# Substitutions in a nanobody against a STAS domain protein

The target was a STAS domain-containing protein from an Anaerolineae bacterium.

Target sequence: MAAPLNITVSEEQGQVPITVFHVAGDIDGSSYETLRTEAASAYEAGMRYLLLDLAKVKYMSSAGLRALHNIFDMLNADISAEEQKKVARGILDGSYKSPYLKLLNPTRDVQRTLSTAGFDMFLEIHNKAKAAINSFTQP

Starting nanobody, numbered sequentially rather than by an antibody scheme: QVQLVESGGGLVQAEGSLRLSCLVSGDVSSILWMGWYRQAPGKQREFVARIFASGSTRYADSVRGRFTISKDNSKKTLYLQMGSLQPEDTAVYYCRLNAFYMYWGQGTQVTVSS

This is the structural model for those sequences.
Amino acid sequence: MAAPLNITVSEEQGQVPITVFHVAGDIDGSSYETLRTEAASAYEAGMRYLLLDLAKVKYMSSAGLRALHNIFDMLNADISAEEQKKVARGILDGSYKSPYLKLLNPTRDVQRTLSTAGFDMFLEIHNKAKAAINSFTQP
Amino acid sequence: QVQLVESGGGLVQAEGSLRLSCLVSGDVSSILWMGWYRQAPGKQREFVARIFASGSTRYADSVRGRFTISKDNSKKTLYLQMGSLQPEDTAVYYCRLNAFYMYWGQGTQVTVSS
């Protein structure tokens, strides 16, 4: 019954230290907790900038989307007062994108799922690893 | 369905102590961490302390050494022991839960007088 998600973690140094999750397998009701748990462990160890490599993810369910949103919320848990003002302004003018959580190489079906649920409105989606790494800057 | 109810706030003199509690009610699973935040009048809500499922803890610099976060899983309760309280600790204190969703409590007022 179980369809465990495989997550390989690498570290990249851009303008900030970036943790990269190379995710393989479906992100669904049987596997979403693996993603949440791995992200929480990295956060506990000091991660603040996360790139999810979705090249080997063929399917993402509504439970997967909720897990992704939980990770987004976790990475925003301690933003400064100045940063909170920037987020509020960006939401107000429609320009907000997360500086902490970005996506890399979603498959066509996953891209459609993300777009239908509106995740591309607040998460950057990249198709080149180097560009994604270079896009992380301190907010 | 899931509710966080803080208690234990009140008025306390400087250098005093207070213990806050946060009761988690409802069916909640997959708790990754719990924490305390506070909001002083006219300021943004700020992090105070966090305890992870592993048991490890983190504290804001302003409270390190004076506050201790702990949990009692059998009672589904998060605690914040606050010692050496100062007037700048005056705030509404909120419990936060990172489970499948992120939850906030309604807050409990702590007022520290000189």

Every structure and binding outcome here came from computational prediction, and none was measured.

## Step 1: Phe52→Trp/Tyr101→Glu

We began with Phe52→Trp/Tyr101→Glu, which was predicted to destabilize the complex severely. In the starting design, our baseline, Phe52 in CDR2 lay against the target's Tyr43 and Glu44, and Tyr101 in CDR3 against its Arg66. The variant could not be placed reliably. Tryptophan may have been too large, or glutamate a poor replacement for a ring, despite the nearby positive charge.

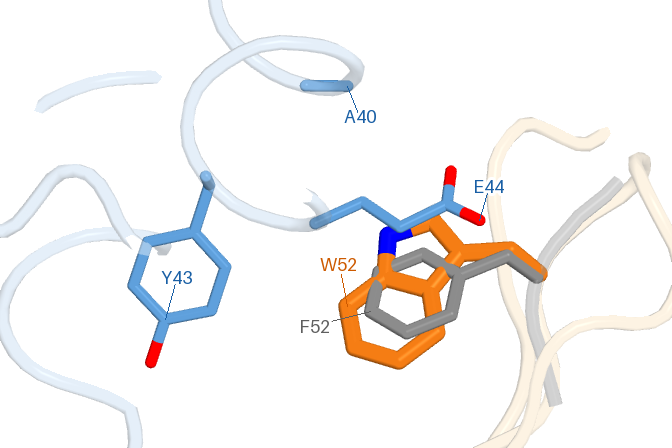
Phe52→Trp near Ala40, Tyr43 and Glu44, with the old side chain gray, the new one orange and target residues blue. In every panel, a dashed line is a polar contact in that particular model; the discussion ignores those that don't recur across predictions.

## Step 2: Ser54→Trp/Met102→Ser

Ser54→Trp/Met102→Ser gave a far poorer predicted binder than the baseline. Ser54 in CDR2 had hydrogen-bonded to the target's Glu44, while Met102 in CDR3 rested on its Asp73. The model found no convincing arrangement afterward. One substitution replaced a small hydroxyl with a bulky ring and the other removed packing surface, so either could have been responsible.

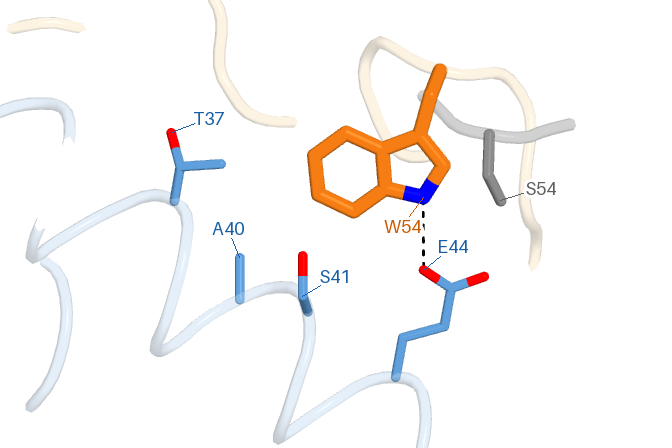
Ser54→Trp beside target Thr37, Ala40, Ser41 and Glu44.

## Step 3: Arg50→Val

On its own, Arg50→Val was expected to hurt binding badly. This CDR2 arginine had packed against and hydrogen-bonded to the target's Tyr43, and formed a salt bridge with its Asp78. Short, nonpolar valine could supply neither the reach nor the polar groups, which probably explained why its binding mode was left uncertain.

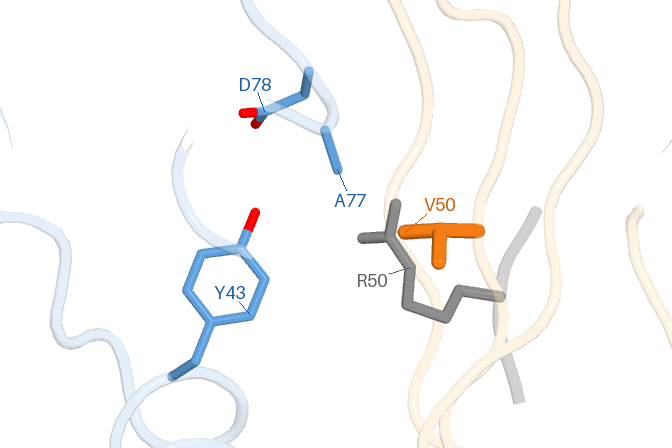
Arg50→Val with target Tyr43, Ala77 and Asp78.

## Step 4: Phe52→Arg

Phe52→Arg was predicted to be strongly deleterious. You might have imagined arginine pairing with the target's Glu44, but no dependable complex emerged. The phenyl ring's fit against that residue and neighboring Tyr43 apparently mattered more than a complementary charge.

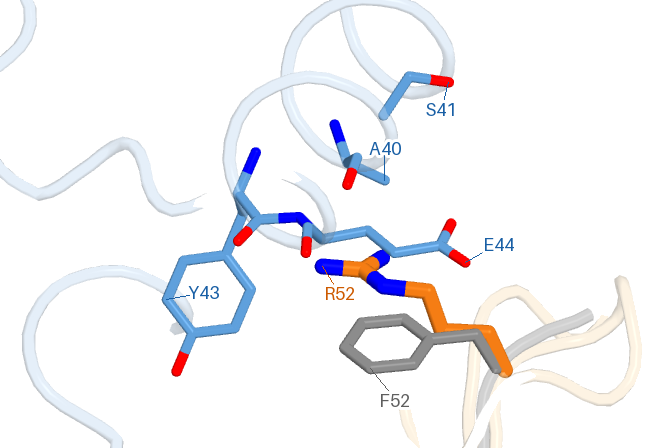
Phe52→Arg, laid onto the earlier design's pose, near target Ala40, Ser41, Tyr43 and Glu44.

## Step 5: Arg50→Lys/Arg96→Met

With Arg50→Lys/Arg96→Met, predicted binding fell far below the baseline, and the nanobody's position became unclear. Lysine kept the charge at position 50 but lacked the flat guanidinium group that may have suited the target's Tyr43 and Asp78. Arg96 in CDR3 had only grazed target Ala77, although losing its charge could also have contributed.

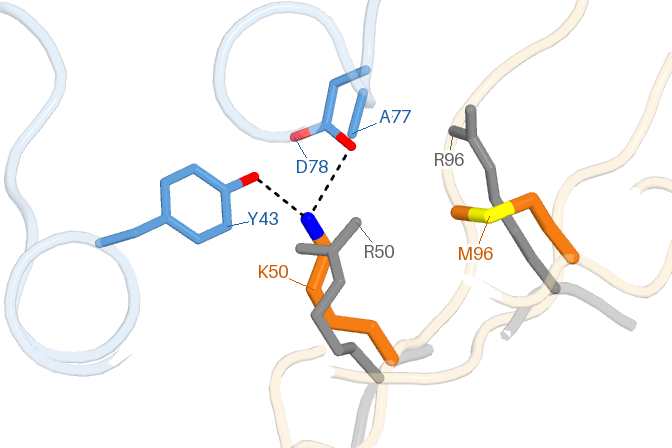
Arg50→Lys/Arg96→Met with target Tyr43, Ala77 and Asp78.

## Step 6: Trp33→Tyr/Met102→Leu

Trp33→Tyr/Met102→Leu was predicted to stabilize the complex, and it became the new baseline. In CDR1, Trp33 had leaned on the target's Ala77. Tyr33 instead packed against target Met74 and hydrogen-bonded to its backbone and to Asp73. Leu102 kept the contact with target Asp73 and also reached His69.

Elsewhere, the binder's Ser30 gained a hydrogen bond to target Tyr32, Arg50 gained one to the target's Met74 backbone, and Phe52 picked up packing on that methionine. The binder's Arg50 lost its salt bridge to target Asp78, and Arg58 its bond to the target's Glu44 backbone. Tyrosine's hydroxyl plausibly suited this partly polar surface, but neither substitution could be credited separately.

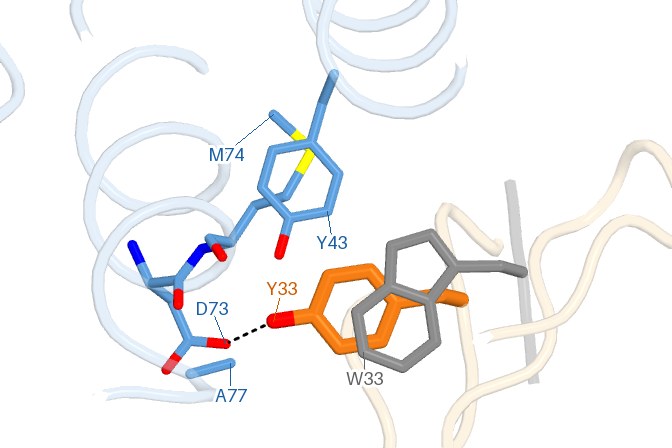
Trp33→Tyr among target Tyr43, Asp73, Met74 and Ala77.

## Step 7: Ser30→Asp/Asn98→Asp

Ser30→Asp/Asn98→Asp was expected to weaken binding sharply against this baseline. Ser30 in CDR1 had hydrogen-bonded to the target's Tyr32 and Glu33, and through its backbone to Arg36. Asn98 in CDR3 had bonded to the target's Asn70 and Asp73. Each substitution put a negative charge where a neutral donor had faced an acid, so repulsion was a reasonable explanation for the unresolved complex.

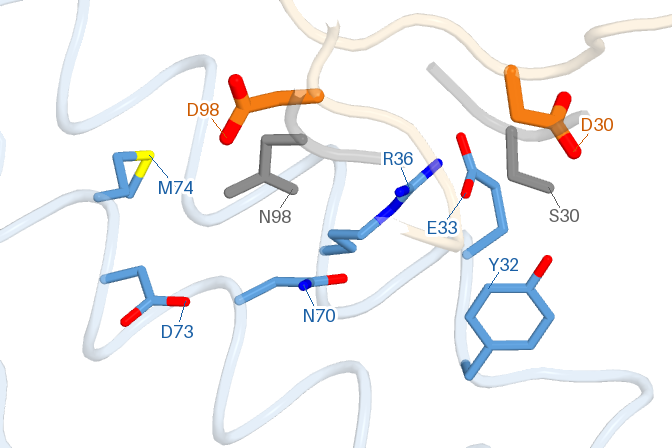
Ser30→Asp/Asn98→Asp with target Tyr32, Glu33, Arg36, Asn70 and Asp73.

## Step 8: Ser30→Arg/Ser54→Asp

The pair Ser30→Arg/Ser54→Asp also yielded a much poorer predicted binder, with no trustworthy placement. Both serines had hydrogen-bonded to target glutamates, Ser30 to Glu33 and Ser54 to Glu44. Arginine might have been too long, or repelled by the target's Arg36, while aspartate brought like charge toward target Glu44.

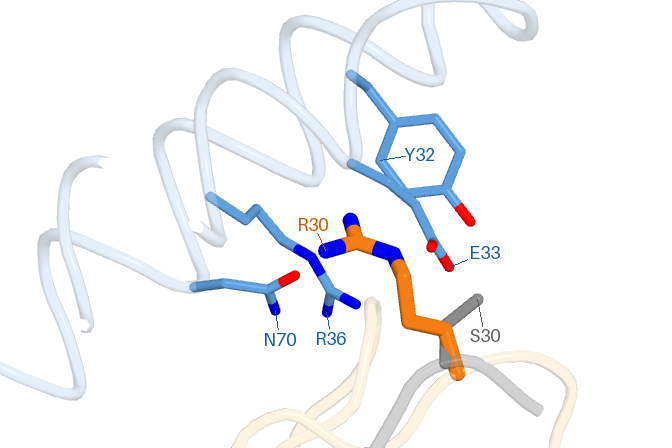
Ser30→Arg, laid onto the earlier design's pose, near target Tyr32, Glu33, Arg36 and Asn70.

## Step 9: Leu102→Phe

Leu102→Phe was predicted to be highly deleterious. Leucine had nestled against the target's His69 and Asp73, whereas the phenylalanine variant had no well-defined position. Since methionine had also been accommodated here, the site seemed to prefer an aliphatic chain to a rigid ring.

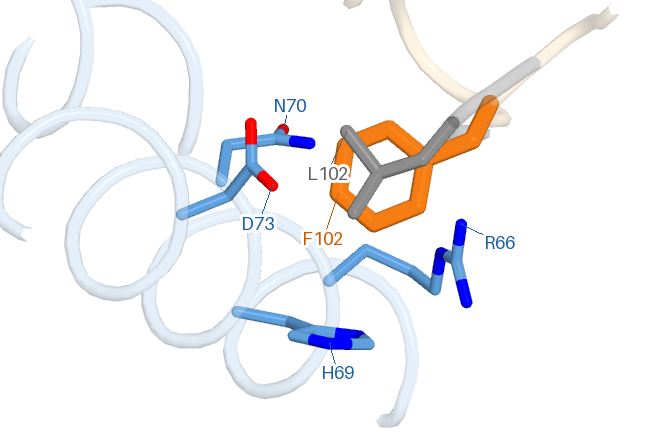
Leu102→Phe beside target Arg66, His69, Asn70 and Asp73.

## Step 10: Asn98→Ser/Leu102→Asp

A large loss of predicted stability followed Asn98→Ser/Leu102→Asp, and the new contacts could not be established. Serine was perhaps too short to reproduce asparagine's bonds to the target's Asn70 and Asp73. Aspartate, meanwhile, replaced leucine's packing with a negative charge next to that same target acid.

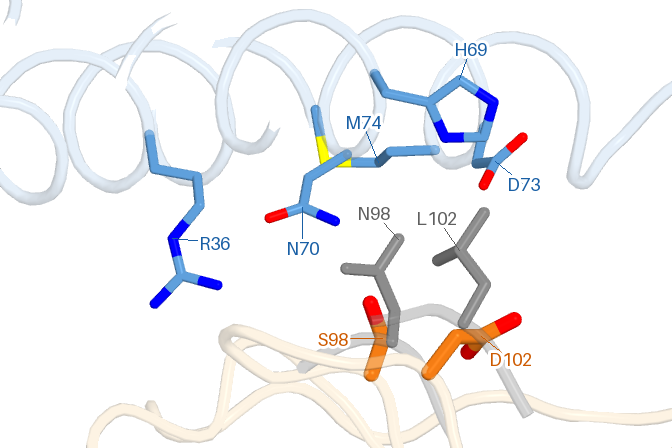
Asn98→Ser/Leu102→Asp with target Arg36, His69, Asn70, Asp73 and Met74.

## Step 11: Ser54→Leu

Ser54→Leu was expected to hurt considerably. Leucine's side chain could not hydrogen-bond to the target's Glu44, and the model lost confidence in the complex. This single substitution suggested that a small, neutral donor was needed here, consistent with the earlier pairs containing tryptophan and aspartate.

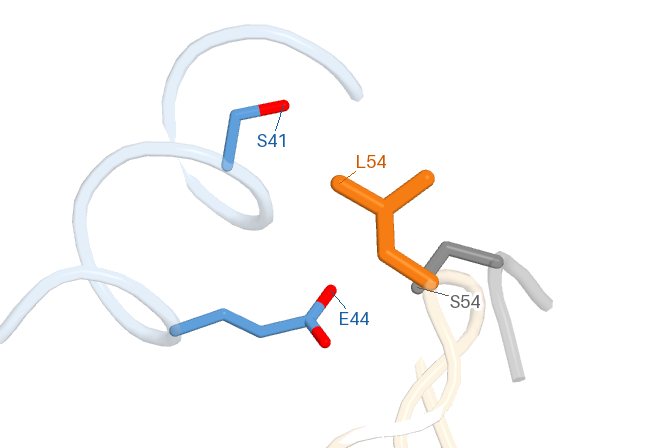
Ser54→Leu near target Ser41 and Glu44.

## Step 12: Leu32→Phe/Phe100→Leu

Leu32→Phe/Phe100→Leu was predicted to destabilize the complex greatly. In CDR1, Phe32 kept leucine's contacts with the target's Arg36 and Ala40 and extended to Asn70 and Met74. In CDR3, however, Phe100 had covered the target's Tyr32, Ala63 and Arg66, and Leu100 merely brushed Arg66.

The binder's Arg45 backbone gained a hydrogen bond to target Gln84, but Tyr33 lost its bond to the target's Met74 backbone, and the Ala99 backbone lost its bond to target Arg36. Losing the ring at 100 may have been costly, or the new ring at 32 may have displaced its neighbors.

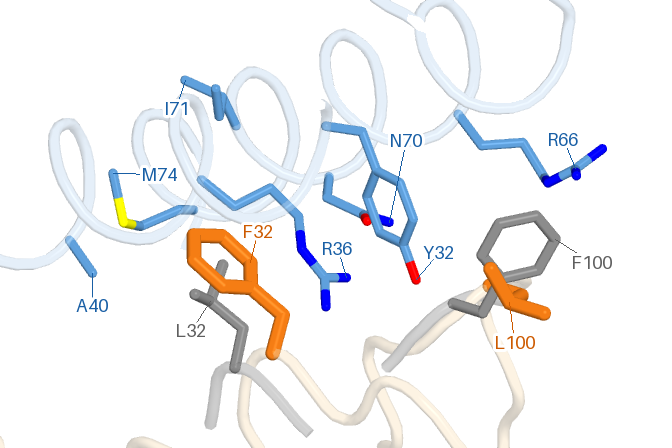
Leu32→Phe/Phe100→Leu with target Tyr32, Arg36, Ala40, Arg66, Asn70 and Met74.

## Step 13: Asn98→Thr

Asn98→Thr alone made a far poorer predicted binder, whose orientation remained in doubt. Asparagine had packed on the target's Asn70 and bonded to its side chain, its backbone and Asp73. An amide can donate and accept hydrogen bonds at separate atoms, a geometry that threonine, like serine and aspartate, probably could not match.

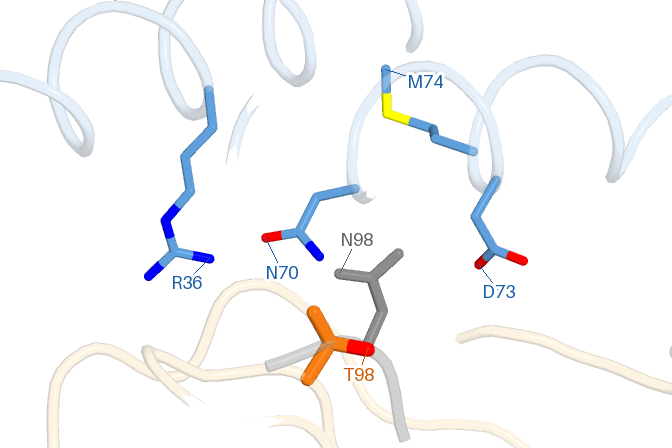
Asn98→Thr among target Arg36, Asn70, Asp73 and Met74.

## Step 14: Arg58→Gly

Arg58→Gly was predicted to be beneficial, and it was carried forward as the baseline. In the preceding baseline, this CDR2 arginine touched the target's Tyr43 and formed a salt bridge with Asp78, but also sat near the target's positive Arg48. Glycine made no lasting contact, and the binder's Ser56 lost its hydrogen bond to target Glu44. Relief of charge repulsion may have outweighed those losses, though the contacts alone did not settle it.

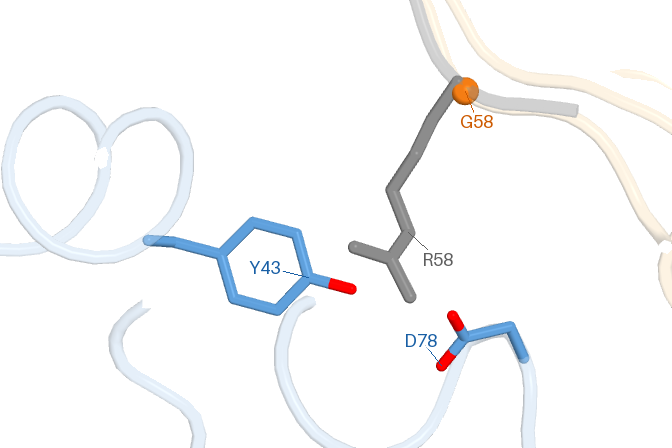
Arg58→Gly with target Tyr43 and Asp78.

## Step 15: Phe52→Tyr

Phe52→Tyr was expected to hurt binding severely. Phenylalanine now fitted among the target's Ala40, Tyr43, Glu44 and Met74, and adding just a hydroxyl left no credible binding mode. Together with the tryptophan and arginine variants, this suggested a snug site with little tolerance for extra length or polarity.

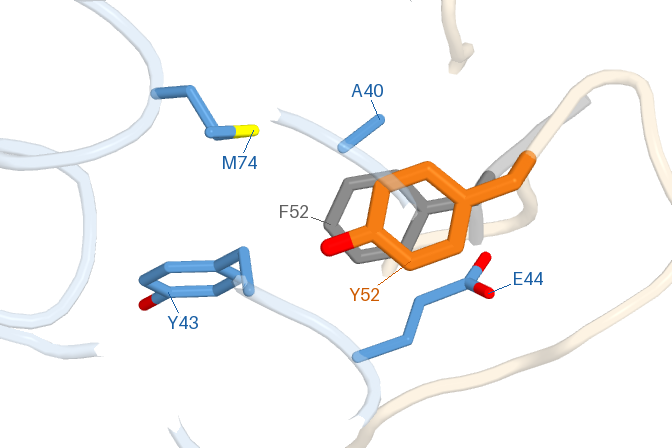
Phe52→Tyr among target Ala40, Tyr43, Glu44 and Met74.

## What this target wants from a binder

The best design carried Trp33→Tyr/Arg58→Gly/Met102→Leu. It was a far better predicted binder than the start, with a confidently modelled interface on a mostly helical surface.

Final sequence: QVQLVESGGGLVQAEGSLRLSCLVSGDVSSILYMGWYRQAPGKQREFVARIFASGSTGYADSVRGRFTISKDNSKKTLYLQMGSLQPEDTAVYYCRLNAFYLYWGQGTQVTVSS

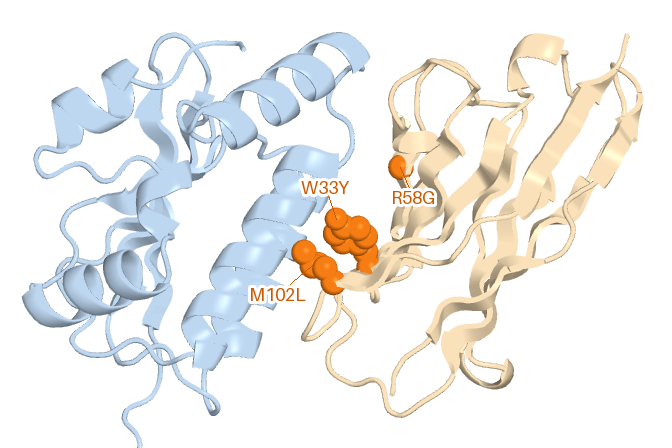
The whole final complex, with the target pale blue, the binder pale orange and side chains differing from the start as orange spheres.

The predictions favored neutral hydrogen-bond donors facing the target's acids: the binder's Ser30 at Glu33, Ser54 at Glu44, and Tyr33 and Asn98 at Asp73. They also favored long, positive Arg50 against target Tyr43, and the final model paired the binder's Arg96 with target Asp73.

For packing, they favored a plain phenyl ring at binder position 52, against the target's Ala40, Tyr43, Glu44 and Met74, and aliphatic Leu102 against its His69 and Asp73. The binder's Leu32 covered target Arg36 and Ala40, while aromatic Phe100 and Tyr101 met target Arg66. Support for positions 30, 32, 33, 96, 100 and 101 came only from paired substitutions.

The predictions argued against enlarging binder positions 52, 54 or 102, shortening Arg50, replacing the Asn98 amide, or placing acids opposite the target's acids. At position 58, near target Arg48, they preferred glycine to arginine, even at the cost of a salt bridge.